Scientist: The target is the probable bacterial chemoreceptor glutamine deamidase CheD: MAQLICGVGDIVISNRPEDSIKTFALGSCVAVIFYAPELKIAGMAHVALPDSTVNVRKAEQKPGYFADTAISHLIRKLKGMGIKKNGQIWIKLAGGANMLDRNGQFSIGKRNVLAIRKHLWRFKLGAIAEDVGFNYSRTVSVCVNNGKIVITSPGRSPKVL

The starting design is a 91-residue minibinder: SKKKAKRKKKLLKALERLAKKGEVSEPLAKAIIHLVKAFAKSNDLKELKKAFERIEKWIEDQKDTLSEEEFQIQKSRAYEIFAILFFFYNQ

Predicted starting complex, target first:
Amino acid sequence: MAQLICGVGDIVISNRPEDSIKTFALGSCVAVIFYAPELKIAGMAHVALPDSTVNVRKAEQKPGYFADTAISHLIRKLKGMGIKKNGQIWIKLAGGANMLDRNGQFSIGKRNVLAIRKHLWRFKLGAIAEDVGFNYSRTVSVCVNNGKIVITSPGRSPKVL
Amino acid sequence: SKKKAKRKKKLLKALERLAKKGEVSEPLAKAIIHLVKAFAKSNDLKELKKAFERIEKWIEDQKDTLSEEEFQIQKSRAYEIFAILFFFYNQ
């Protein structure tokens, strides 16, 4: 059983049923999780910022850092693996907390979630479940074999998304 | 404007206090203080981006001395701080 790490700005995709994809301690970052049940393909992007215009060179090198480039890259990769239509996948989101913005003045997590929803919508996609916001970190894994998503947080019971 | 400069100073002070209270790891606290000082010296968004790139590289250089979880936490928090400063600047 291999646990693939999806770090900040990474995009990780697997079709090996023994794999899981894990990301650690999401703060304002958002895990965007795609799953294709028929083909047993899981994909995860660990998005840190809402817009690639902040750093175009970084977006070219690691598109997973930004909501716009992460989503387009994930979709292209999934299409290359045999996904033909939107009905073959579901999408779930986790993260988008406010860890350091105590008063919520800038709401970085919310900005990330809203940007992700916007760019999913541009591809006629939407998340079917979300665990976003609040002020605690989330560690997230997805099982490639069955799409099961487990979220853990310090001092909280594990949650299946 | 003088109002925006006052809000900037208050925001930077709040971020410095967060770093100094030990609510983040020592390497990240140093990175936060560096970023705050760079932003305080400059109203130039390009200089903020340059300072953050140096901090990012410094965090990447810690990859082999930190656990994977600690490394990802440091990166995630650094991106949150950068985002706060960036969006403050673009208001």

Where does it sit?

Colleague: Mostly on target loops. The binder's fourth helix runs from the target's Ile5, Val8, Phe24 and Ala25 across to Met99, Leu100, Phe106 and Ile108. Its first helix also meets Leu100 and Phe106, while its third reaches the target's Val54 and Lys58. Every structure and effect on binding here is computed, not measured.

Scientist: Take S76N. The binder's Ser76, on helix four, only grazes the target's Val8, Ala25, Gly27 and Cys29. Does this variant retain less predicted affinity than the starting baseline?

Colleague: Yes, it retains less. Asn76 hydrogen-bonds to the target backbone at Phe24 and Ala25, but the binder's Gln72 and Lys75 lose their hydrogen bonds. The larger side chain may displace its neighbours.

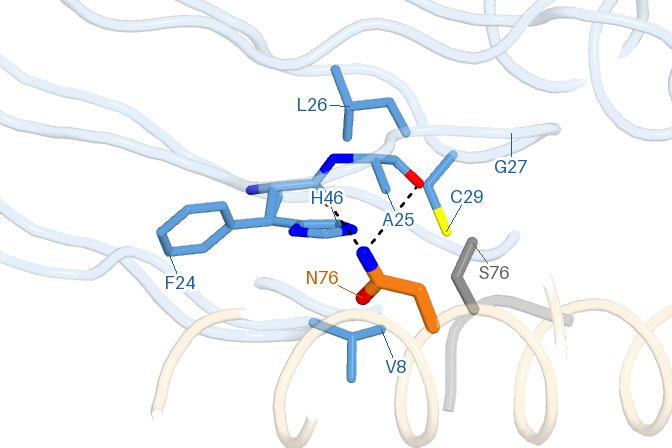
S76N, with the old side chain gray, the new one orange, and target residues including Phe24 and Ala25 blue. Each close-up shows one of several predicted models, with close polar atoms joined by dashes; the discussion ignores those that don't recur across predictions.

Scientist: Consider I81V with F87L. On helix four, Ile81 touches the target's Leu100, and Phe87 its Pro50, Ile108 and Arg111. Is this variant predicted to outperform the baseline?

Colleague: No, it underperforms. Val81 hardly reaches Leu100, and Leu87 lets go of Pro50. Smaller side chains probably cover less nonpolar surface, though neither mutation can be blamed alone.

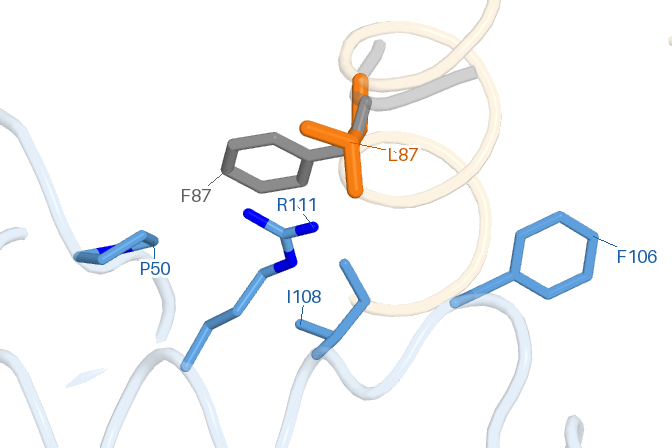
F87L beside the target's Pro50, Phe106, Ile108 and Arg111.

Scientist: Ile73, on the same helix, rests against the target's Ala25. Is the I73T variant expected to bind worse?

Colleague: No, better, so I73T enters the baseline. Thr73 still meets Ala25, and the binder's Tyr79 gains a hydrogen bond to the target's Lys58. A smaller, more polar residue may let the helix settle more comfortably.

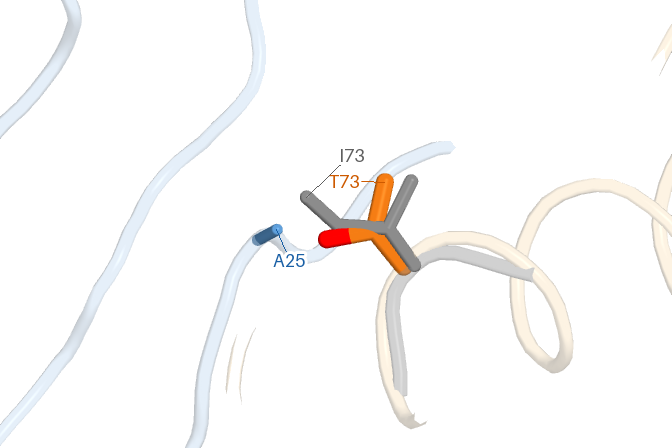
I73T beside the target's Ala25.

Scientist: What about S76P with Y79N? The binder's Ser76 makes only glancing contacts, while Tyr79 lies against the target's Val8, Ala48, Leu49 and Tyr65 and bonds to Lys58. Would the pair hurt the modelled grip?

Colleague: Yes, it would weaken it. Pro76 touches Val8, and Asn79 hydrogen-bonds to Tyr65 and the Ala48 backbone, but the aromatic packing disappears. Proline may also strain the helix, so either mutation could be responsible.

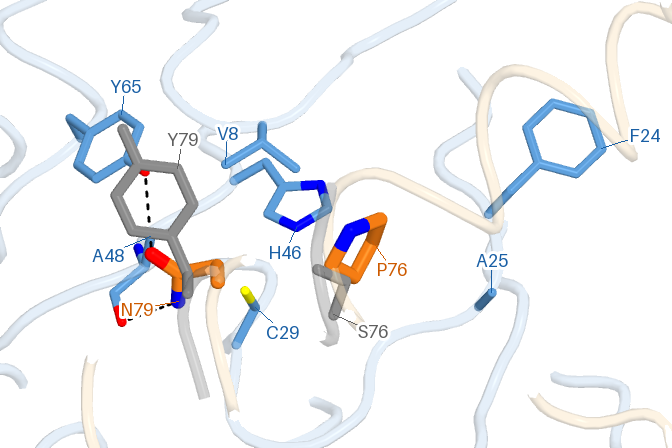
Y79N and S76P among target residues including Val8, Ala48 and Tyr65.

Scientist: Y79H alone gives that tyrosine's position a smaller ring. Does it cost us any predicted binding?

Colleague: Yes, binding is lost. His79 keeps the target's Val8 and Tyr65, hydrogen-bonding to the latter, but gives up Ala48, Leu49 and Lys58. Both replacements suggest that tyrosine's reach matters more than a new hydrogen bond.

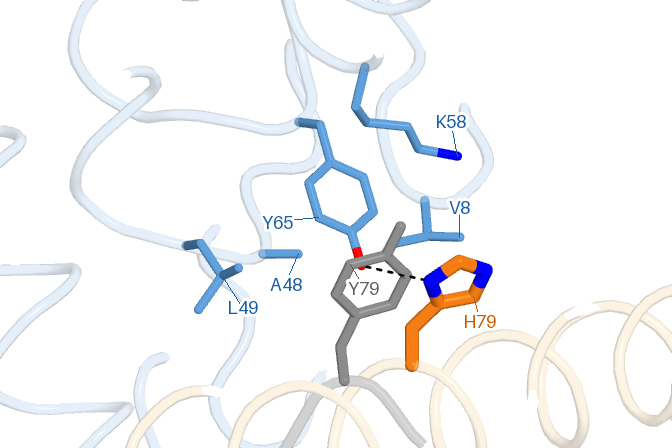
Y79H with the target's Val8, Ala48, Leu49, Lys58 and Tyr65.

Scientist: T73W enlarges the binder residue beside the target's Ala25. Does this variant retain less computed affinity than the baseline?

Colleague: Yes, it retains less. Trp73 additionally reaches the target's Ser137 and Pro154, but the binder loses hydrogen bonds from Arg77 to the Ala25 backbone and from Tyr79 to Lys58. Bulk here seems to unsettle the helix.

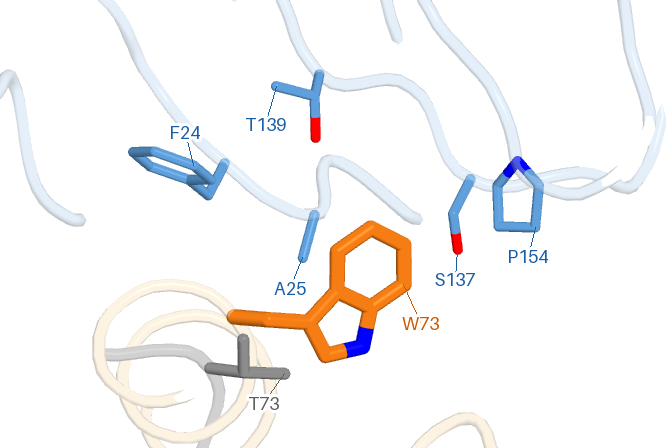
T73W near the target's Ala25, Ser137 and Pro154, with the old binder overlaid on the new pose.

Scientist: Now L15F with R77E. Leu15, on helix one, touches the target's Leu100. The binder's Arg77 lies against Met99 and Leu100 and bonds to the Ala25 backbone. Is this variant predicted to outperform the baseline?

Colleague: No, it falls far short. Phe15 still meets Leu100, but Glu77 has no lasting contact and the binder shifts. Glutamate cannot donate arginine's hydrogen bond, a plausible cause, although Phe15 may contribute.

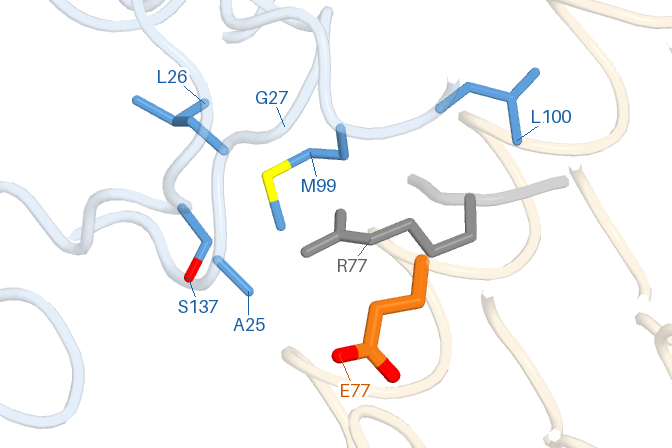
R77E near target residues including Ala25, Met99 and Leu100.

Scientist: Gln91, at the binder's tail, touches the target's Phe106. Is the Q91V variant expected to bind worse?

Colleague: No, about equally, and the baseline stays. Val91 makes no stable contact, while others come and go elsewhere. The tail's contact is probably dispensable.

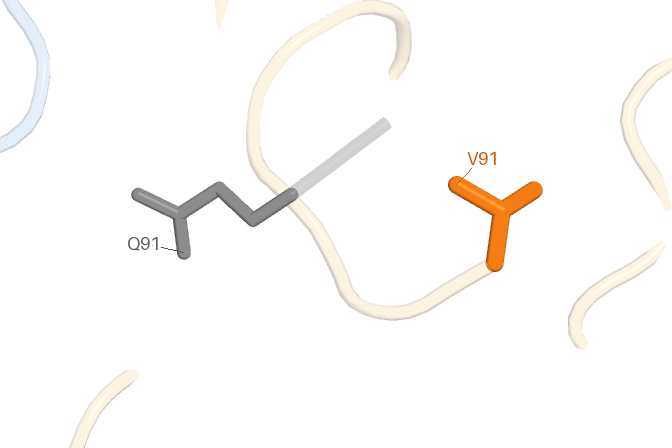
Q91V with the old binder overlaid on the new pose and no target residue near enough to draw.

Scientist: Take L11I with R77N. The binder's Leu11, on helix one, touches the target's Phe106, and Arg77 spans Ala25, Met99 and Leu100. Would these mutations hurt the predicted grip?

Colleague: Yes, they would weaken it. Ile11 keeps Phe106, but Asn77 merely brushes Leu100, and the binder's Glu80 loses its bond to the Met99 backbone. Asparagine may be too short, though its effect isn't isolated.

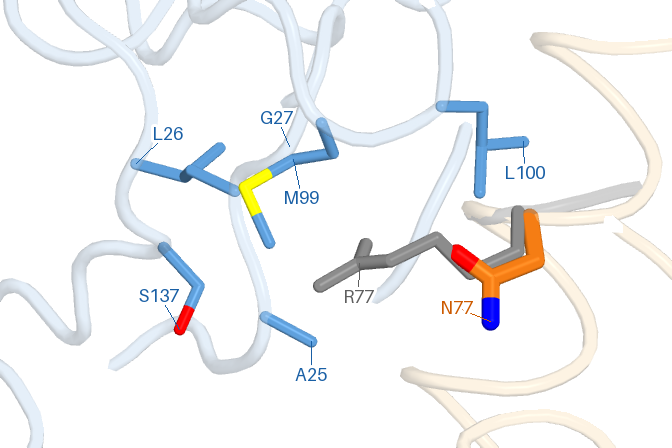
R77N with target residues including Ala25, Met99 and Leu100.

Scientist: Glu56, on the binder's third helix, forms a salt bridge with the target's Lys58. Does E56K cost us anything in modelled binding?

Colleague: Yes, a great deal. Lys56 finds no steady partner, the binder moves, and its Lys49 loses a hydrogen bond to the target's Val54 backbone. Turning attraction to Lys58 into repulsion is the likely reason.

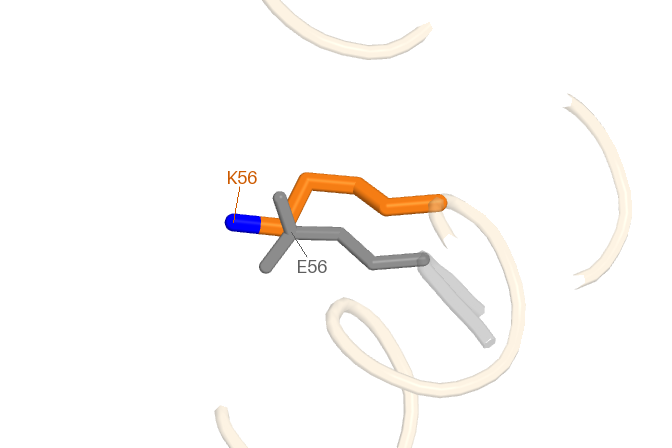
E56K with the old binder overlaid on the new pose and no target residue within drawing range.

Scientist: R77L replaces the arginine that bonds to the target's Ala25, and comes with F88L, whose original ring touches the target's Phe106. Does this variant retain less predicted affinity?

Colleague: Yes, far less. Leu77 meets Leu100 and Leu88 keeps Phe106, but the Ala25 bond is gone. Glutamate, asparagine and leucine all forfeit that bond, which suggests it matters, although each comes with a second mutation.

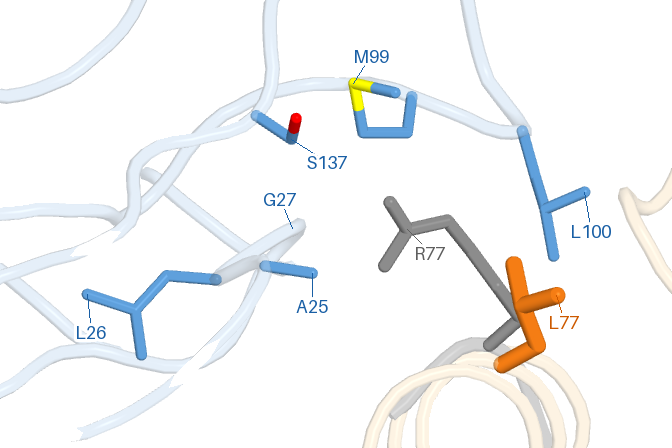
R77L beside target residues including Ala25 and Leu100.

Scientist: Consider R7L with I84H. Arg7, on helix one, grazes the target's Gln105. Ile84, on helix four, sits among its Leu100, Asp101, Phe106 and Ile108. Is this variant predicted to outperform the baseline?

Colleague: Yes, it does, and both mutations join I73T in the baseline. Leu7 has no persistent contact. His84 stays against Leu100, Phe106 and Ile108 and adds a hydrogen bond to the Phe106 backbone. A ring that both packs and bonds may suit this loop, but the credit can't be separated from R7L.

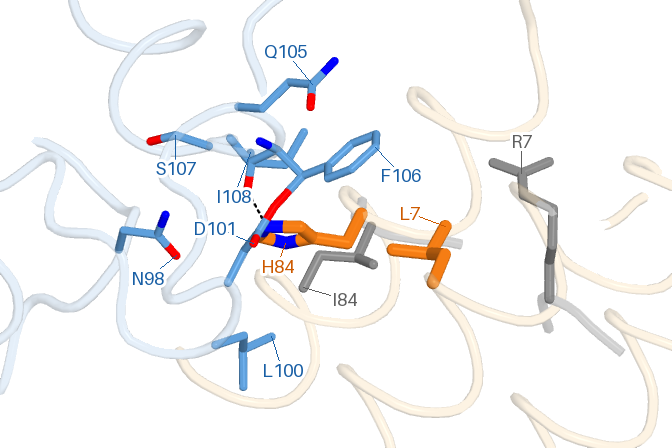
I84H and R7L, with target residues including Leu100, Gln105, Phe106 and Ile108.

Scientist: On this baseline, the binder's Ser76 still skims the target's Val8 and the loop around Gly27. Is S76N expected to bind worse here?

Colleague: Yes, far worse. Asn76 bonds to the target's Phe24 backbone, but the binder's third helix loses its Val54 hydrogen bond and Lys58 salt bridge. Again, a larger residue seems to gain a local bond at the expense of the wider fit.

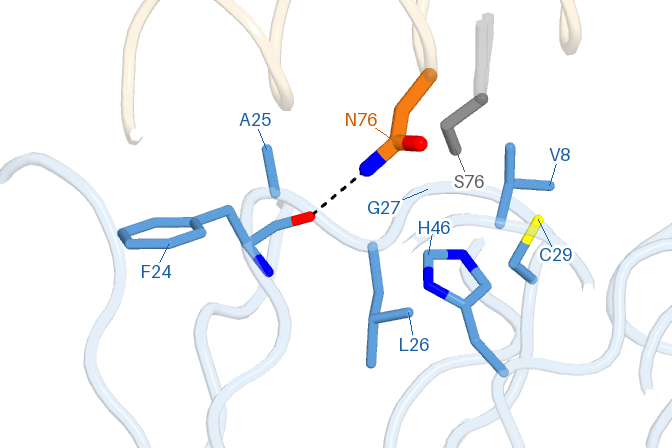
S76N among target residues including Val8, Phe24 and Gly27.

Scientist: What about A14D with A83I? Ala14, on helix one, touches the target's Leu100, and Ala83, on helix four, its Ile108. Would they hurt the modelled grip?

Colleague: Yes, they would weaken it greatly. Asp14 stays against Leu100 and Ile83 adds the target's Ala48 and Leu49, yet those same third-helix links break. Crowding at 83, a charge beside leucine, or both could explain it.

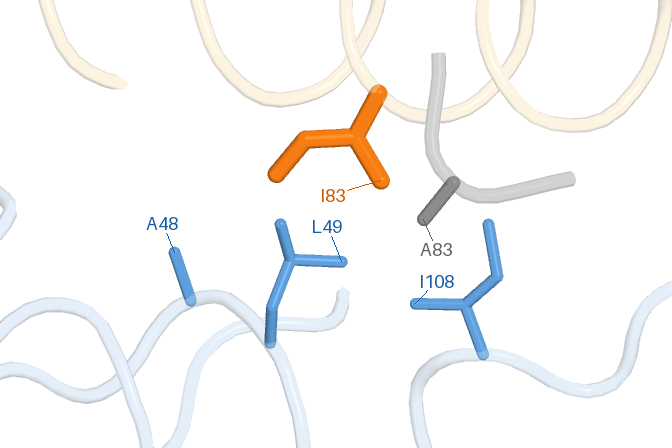
A83I with the target's Ala48, Leu49 and Ile108.

Scientist: Now E80W with A83L. The binder's Glu80 bonds to the target backbone at Ser28 and Met99 and touches Leu100, while Ala83 meets Ile108. Does the pair cost us predicted binding?

Colleague: Yes, the loss is large. Trp80 lies against the target's Gly27, Met99 and Leu100 without those bonds, Leu83 trades Ile108 for Ala48 and Leu49, and the binder repositions. Lost hydrogen bonds and added bulk are both plausible causes.

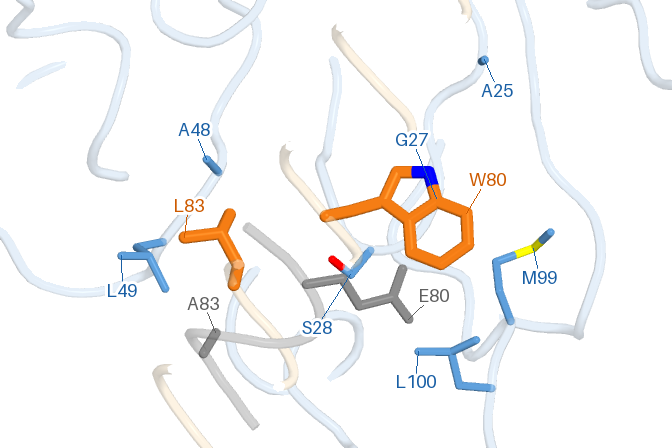
E80W and A83L among target residues including Ser28, Ala48, Leu49 and Met99.

Scientist: Suppose A83I comes with N90S. The binder's Ala83 touches the target's Ile108, while Asn90, in its tail, has no regular partner. Does this variant retain less computed affinity?

Colleague: Yes, it retains less. Ser90 also sits free, while Ile83 swaps Ile108 for the target's Ala48 and Leu49 and the binder shifts. Every enlargement at 83 accompanies broken third-helix links, suggesting limited room, though none is tested alone.

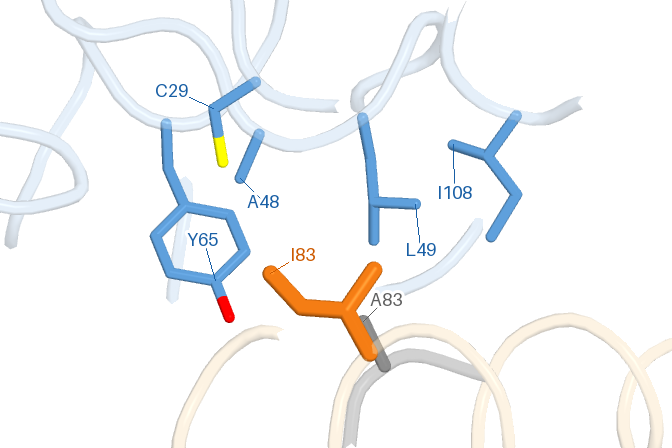
A83I near the target's Ala48, Leu49 and Ile108, with the old binder overlaid on the new pose.

Scientist: And A14D by itself, replacing the binder's alanine against the target's Leu100? Is it predicted to outperform the baseline?

Colleague: No, it underperforms. Asp14 still touches Leu100, and the binder's Lys75 stops packing against the target's Tyr65. The contacts explain little, but a carboxylate is probably costly to shield from water beside leucine.

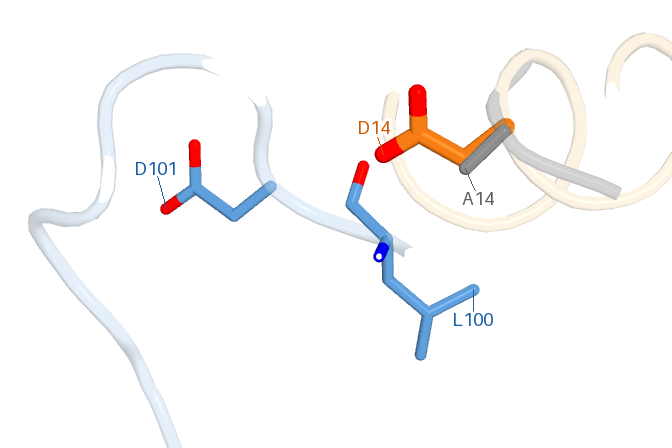
A14D beside the target's Leu100 and Asp101.

Scientist: Which design comes out best?

Colleague: The one carrying R7L, I73T and I84H, predicted to bind better than the start: SKKKAKLKKKLLKALERLAKKGEVSEPLAKAIIHLVKAFAKSNDLKELKKAFERIEKWIEDQKDTLSEEEFQTQKSRAYEIFAHLFFFYNQ

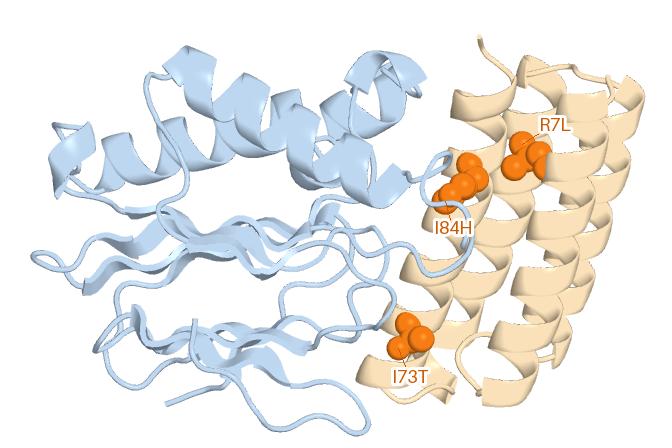
The final complex, with the target pale blue, the binder pale orange, and the R7L, I73T and I84H side chains as orange spheres.

Scientist: So what does this target want from a binder?

Colleague: The predictions favor a closely seated fourth helix that combines nonpolar packing with hydrogen bonds to the target's loop backbones. On the binder, Gln72, Arg77, Glu80 and His84 supply those bonds, Tyr79 provides a long aromatic side chain, and Ile81, Phe87 and Phe88 cover the target's patch around Leu100, Phe106 and Ile108. The third helix wants an acid at 56, facing the target's Lys58.

They also favor small binder residues where space seems tight: threonine at 73, serine at 76 and alanine at 83. They disfavor bulk there, aspartate at 14, lysine at 56 and shorter side chains at 79. Support is firmest at 14, 56, 73, 76 and 79, where single mutations isolate the effect. Elsewhere it rests on paired mutations or modelled contacts alone. Across the site, a new contact tends not to help predicted binding when it displaces the polar links already in place.